The target was a replication initiation protein from Pseudomonadota.

Target sequence: MKNSLIVKDNALINASYNLELTEQRLVMLAIISARELGQGITADSKLEIHASDYAKLFNVSADASYKALREAVNNLFNRQFSYTAEYKRTGKVGIVRSRWVSRIFYVDDLALLEITFAPDVVPLITRLEEHFTKHEAKQVAHLTSKYATRLYELLIAWREVGKVPQLELSEFRNRLGLLDNEYTAMSDFKKRVLEPSIKQINEHTDITVTYEQHKKGRIISGFSFKFKQKKTAKN

Starting binder: STQEEKEAYLREKMAEVRRRREAGELVEELIDFADEALEEAIRRFPDLTEMEMAAIYLNLAVAARRENGRQ

Structure prediction before any mutation:
């Protein structure tokens, strides 16, 4: 049941002839790690990848995650490639030999990997990240509420899972960028922030989202979300 | 669009990248093609996920290079 949902690593990803699934996931985790630090990826970046992040993002067990990551990192480190390039000073054509990863640091006791991408790979990673950003910008282009935009960004961080576990109310308000004195009544919050944001997301983006409110006694204490990719998106 | 169409798209584009690489095109030209192919995929498959975008782009970028055997 849960393992059938992991098959969202669909046939496109598994039909790759060059990179294995776990190697692609490793690259994605490195990009996510860089996003969290608010910094670009360079050939000097030491990118932290925790097995727990792999487990959460791809909905797999923690024990399986570290083993898969160690294996993928070793395989990626051993990949060598070459290509034809022009020597700018003369225009003559030559051959470059390079690797995907220039450095790996294993910390088994922490289930932590630290990787550094080789200089020839860094531009591929940054171009891929630019495509993600451009695609996200298209999805949020018609959102008029900053709260809708922030909610969408929160949701797509969980895209591979399709749900966001319960967020405590004050944390959720903070993630949307609300000040303590804004929309303090729950009815105002739902009417002016939450429901309009969900409506905009459902009308204008590539996902459909619903929410569930959670209570302690008579007081709403938090929210959780479920969302899925739309099958047909408007251009 | 089905996963079969996405797979066929990737296979077609990889074959084209390999043909152009064997014809002597420089890696920069092949990576520009990979950029264009990903943007075309986004337009053609509106339900494309980031993992699928990564699969398309990274495999085209690898096809633009010769793999020197796994060590």

All structures and outcomes here were predicted by computation, and none was measured in an experiment.

Round 1 combined D35E and E50L. The binder's Asp35 had bonded to the target's Arg127 and His131, while Glu50 had paired with target Arg35 and touched Phe132. The modelled interface deteriorated, and the starting design remained the baseline. Glu35 kept the Arg127 salt bridge but lost the hydrogen bond to His131. Leu50 kept only Phe132, so the missing charge pair may have contributed.

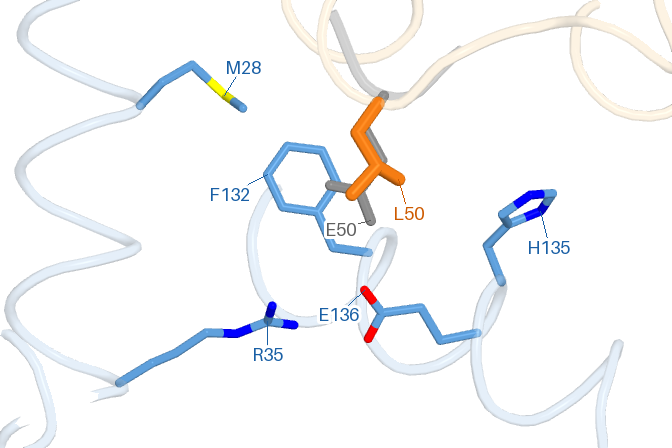
E50L near target Arg35, Phe132 and Glu136, with the old side chain gray, the new one orange and target residues blue. The close-ups each come from a single predicted structure, whose polar contacts are dashed; the text goes by what most predictions agree on, which may be fewer bonds.

Round 2 paired D35E with R65Q. Binder Arg65 had lain against the target's Phe81, Tyr83 and Leu124 and hydrogen-bonded to the Asp120 backbone. The modelled interface was essentially unchanged, so neither mutation was kept. Gln65 retained Phe81 and bonded to target Trp100, perhaps offsetting its losses. This time Glu35 held both of its predecessor's bonds.

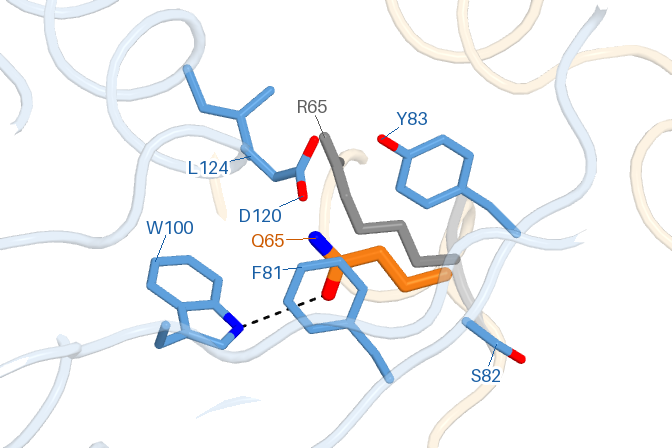
R65Q beside target Phe81, Tyr83 and Trp100.

Round 3 tried E39D and L58E in the binder. Glu39 had engaged target His131 and Lys134, and Leu58 had nestled among target Leu19, Val27 and Leu128. The modelled interface deteriorated severely, and the pair was dropped. No reliable binding pose emerged. Burying a carboxylate among hydrocarbon side chains was probably costly, though the shorter Asp39 may also have mattered.

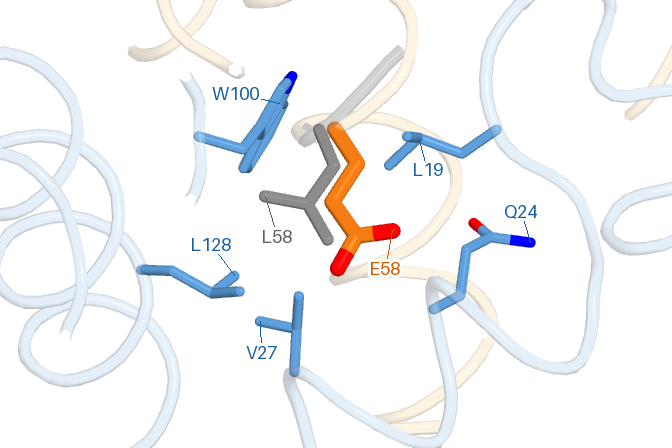
L58E laid onto the baseline pose, among target Leu19, Val27 and Leu128.

Round 4 introduced V27F and A54T, where the binder's Val27 had touched target Tyr83 and its Ala54 target Met28. The modelled interface improved, making this the new baseline. Phe27 kept Tyr83 and gained a backbone hydrogen bond to target Thr84, while Thr54 met target Gln24 and Leu128. Both larger side chains plausibly filled spare room, but their contributions could not be separated.

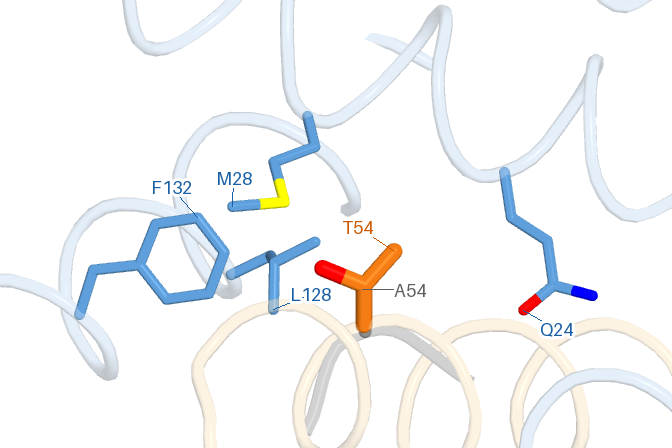
A54T among target Gln24, Met28 and Leu128.

In round 5, P46I and L58Q replaced a binder loop proline touching target Thr232 and the leucine against target Leu19 and Val27. A steep deterioration of the modelled interface ruled the pair out. The complex had no dependable pose. Even an uncharged polar group may have suited the greasy pocket poorly, although removing proline could also have loosened the loop.

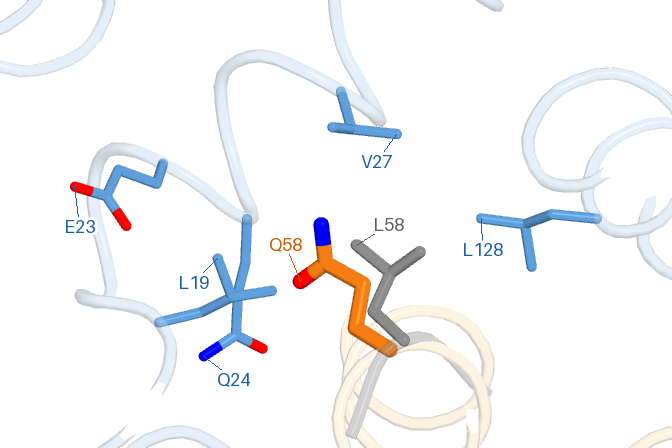
L58Q laid onto the baseline pose, near target Leu19 and Val27.

Round 6 made M51L and V62M. Binder Met51 had reached the target's Ile13, Gln24, Arg25, Met28 and Glu160, while Val62 had touched Asn18, Leu19 and Trp100. The modelled interface deteriorated, and the baseline stood. Leu51 lost Ile13 and Gln24, and Met62 lost Leu19. All these binder side chains were hydrophobic, which suggested that shape mattered too.

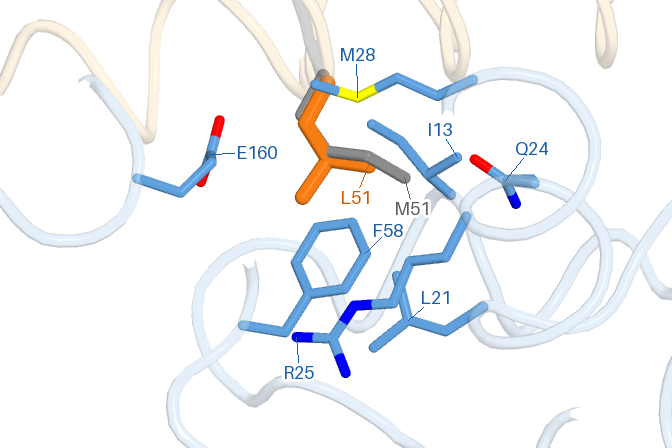
M51L among target Ile13, Gln24, Arg25 and Met28.

Round 7 tested I31D alone, at a second-helix binder position that had rested on target Leu124 and Arg127. The mutation was discarded after the modelled interface deteriorated. Asp31 merely grazed Arg127, and binder Asp35 lost its salt bridge to that arginine. The site apparently needed nonpolar packing more than another acid.

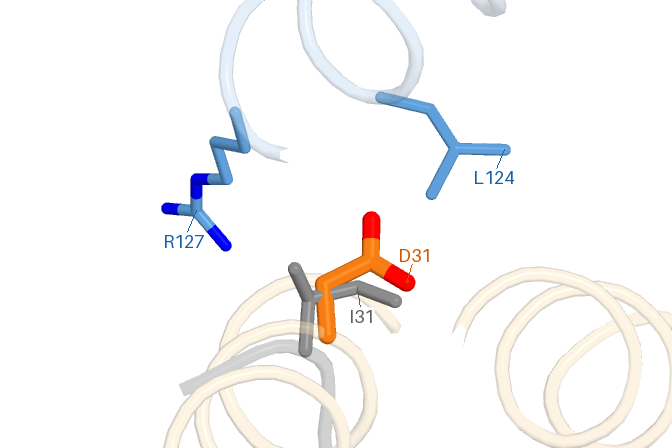
I31D facing target Leu124 and Arg127.

Round 8 brought D47W and E52R. The binder's Asp47 had made a backbone hydrogen bond with target Gln229, and Glu52 had bonded to target Asn10 and touched Leu12. The modelled interface deteriorated sharply, and both were set aside. With no trustworthy pose, the cause stayed open: added bulk or reversed charge could each have disrupted the fit.

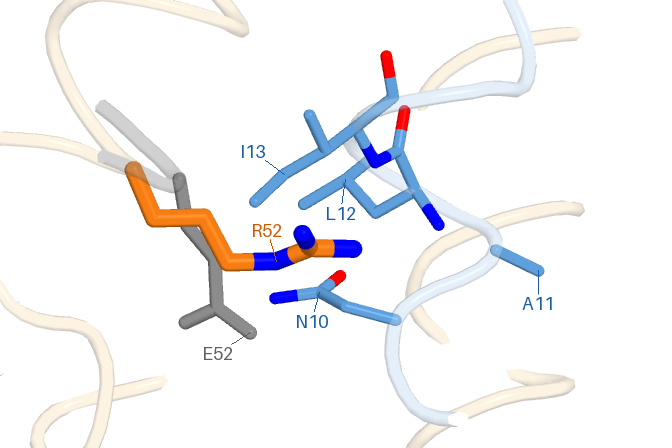
E52R laid onto the baseline pose, near target Asn10 and Leu12.

Round 9 combined E7A and E50K. In the baseline, binder Glu7 only brushed target Ala11 and Leu12, and Glu50 touched Phe132. The modelled interface improved, and both were carried forward. Ala7 settled against Ala11. Lys50 kept Phe132 and formed a salt bridge with target Glu136, which may have outweighed repulsion from the target's nearby Arg35 and Arg159. Neither mutation was tested alone.

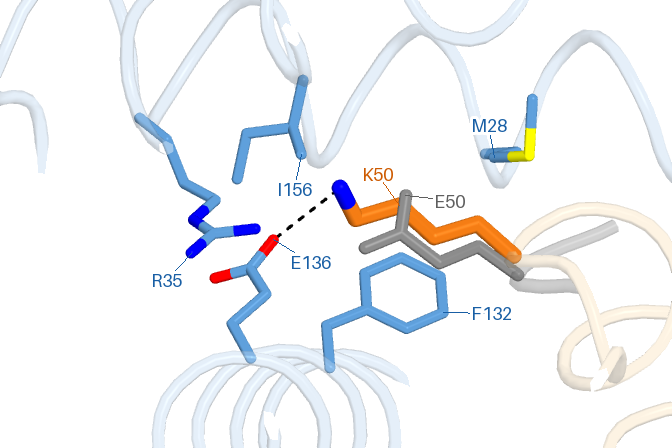
E50K near target Arg35, Phe132 and Glu136.

In round 10, D35S replaced the binder aspartate bonded to target Arg127 and His131. The modelled interface deteriorated, leaving the baseline in place. Ser35 kept the hydrogen bond to His131 but could not form the salt bridge. Since glutamate had preserved that bridge, negative charge seemed to be what this position needed.

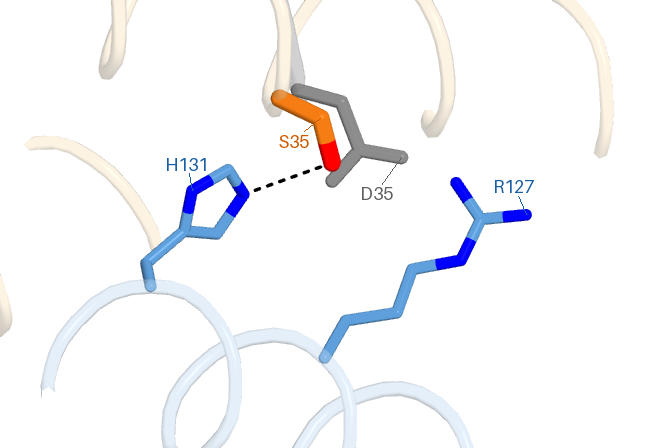
D35S facing target Arg127 and His131.

Round 11 made N59F and R70D in the binder. Asn59 had touched target Tyr17 and bonded to Gln24, while Arg70 had paired with target Glu20, close to Arg79. The modelled interface deteriorated greatly, and neither was retained. Phe59 contacted target Ser16, Leu19 and Gln24 without the hydrogen bond, and Asp70 found no lasting partner. Binder Thr54 and Val62 also lost packing, possibly displaced by the ring.

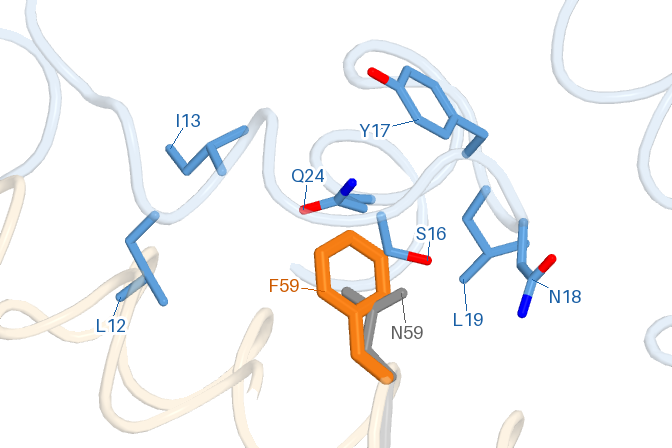
N59F among target Ser16, Tyr17, Leu19 and Gln24.

Round 12 tried E52S and T54Q. Binder Glu52 had engaged the target's Asn10, Leu12 and Ile13, and Thr54 had sat among Gln24, Met28 and Leu128. Severe deterioration of the modelled interface excluded this pair. No pose could be assigned confidently. Glutamine may have been too long where alanine and threonine had fitted, and serine too short to replace the glutamate.

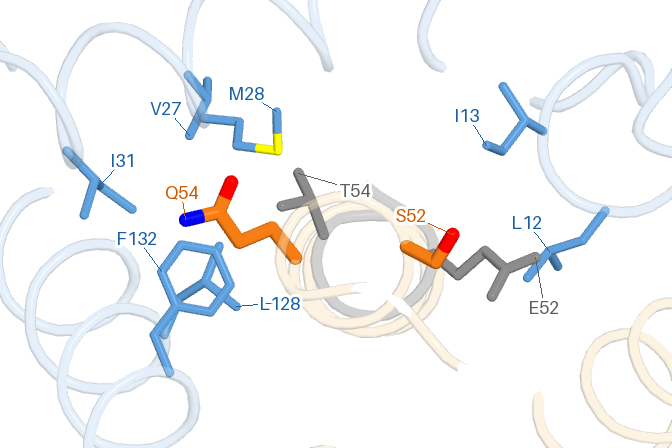
T54Q and E52S laid onto the baseline pose, near target Leu12, Ile13, Met28 and Leu128.

Round 13 combined L58D and R70L. The binder's Leu58 had contacted target Leu19, Val27 and Trp100, and Arg70 still paired with target Glu20. The modelled interface deteriorated drastically, so the baseline was retained. Again there was no reliable pose. As with glutamate and glutamine, polarity at position 58 was the likely problem, though each replacement came with another mutation.

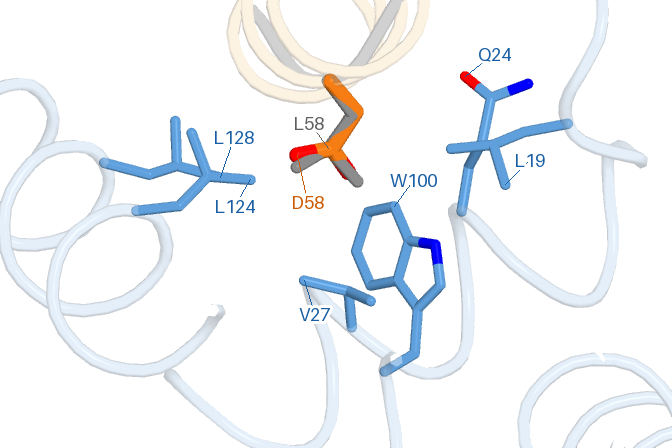
L58D laid onto the baseline pose, among target Leu19, Val27 and Trp100.

Round 14 tested R65L alone, the binder's Arg65 by then touching only target Phe81. The modelled interface improved, and the variant became the baseline. Leu65 lay against both Phe81 and Tyr83, while binder Leu26 gained contacts with target Thr84, Ala85 and Val93. A compact nonpolar side chain probably suited these aromatic rings better than arginine or glutamine had.

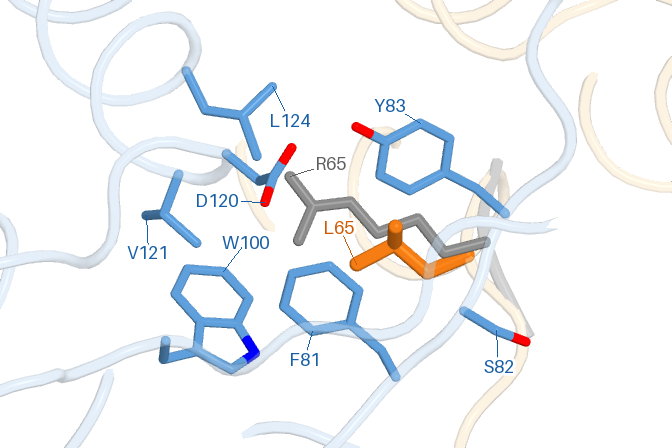
R65L beside target Phe81 and Tyr83.

Round 15 paired Q3D with I31V. Binder Gln3 had touched target Asn10, and Ile31 target Leu124 and Arg127. The modelled interface held steady, and the baseline was kept. Asp3 only skimmed target Asp9, Ala11 and Leu12. Val31 preserved both contacts, consistent with a need for nonpolar packing there.

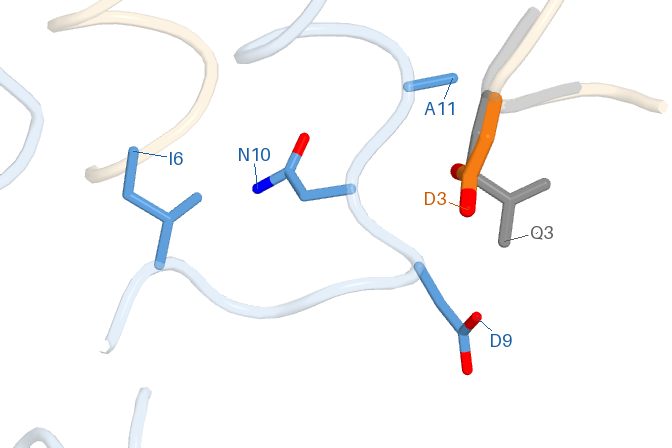
Q3D near target Asp9, Asn10 and Ala11.

The best design came from round 14 and carried E7A, V27F, E50K, A54T and R65L. Its modelled interface was confidently predicted and greatly improved over the start.

Final binder: STQEEKAAYLREKMAEVRRRREAGELFEELIDFADEALEEAIRRFPDLTKMEMTAIYLNLAVAALRENGRQ

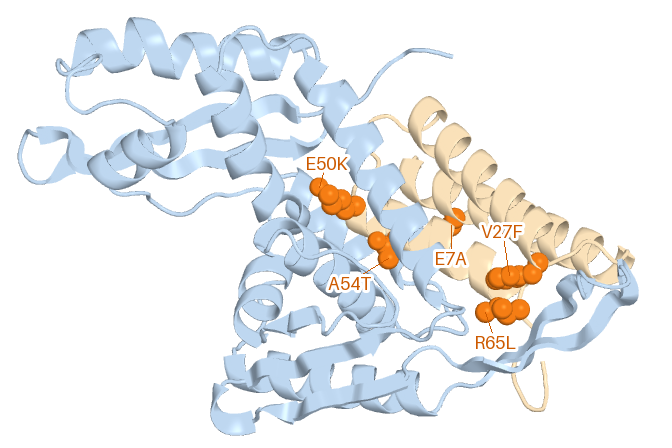
The final complex, with the target pale blue, the binder pale orange and the mutated side chains as orange spheres.

Overall, the predictions favored a closely fitted, largely hydrophobic third helix. Binder Leu58 and Val62 covered the target's Leu19 and Trp100, while flexible Met51 and small Thr54 met Gln24 and Met28. Nonpolar side chains also suited binder positions 27 and 65, against the target's Tyr83 and Phe81, and position 31, against Leu124.

Around this core, the predictions favored an acid at binder position 35 for target Arg127, Lys50 for target Glu136 and Glu52 for target Asn10. They disfavored aspartate at binder position 31 and serine at 35. On the evidence of paired mutations, they also argued against polar residues at 58, longer or bulkier ones at 54 and 59, and replacing Glu52.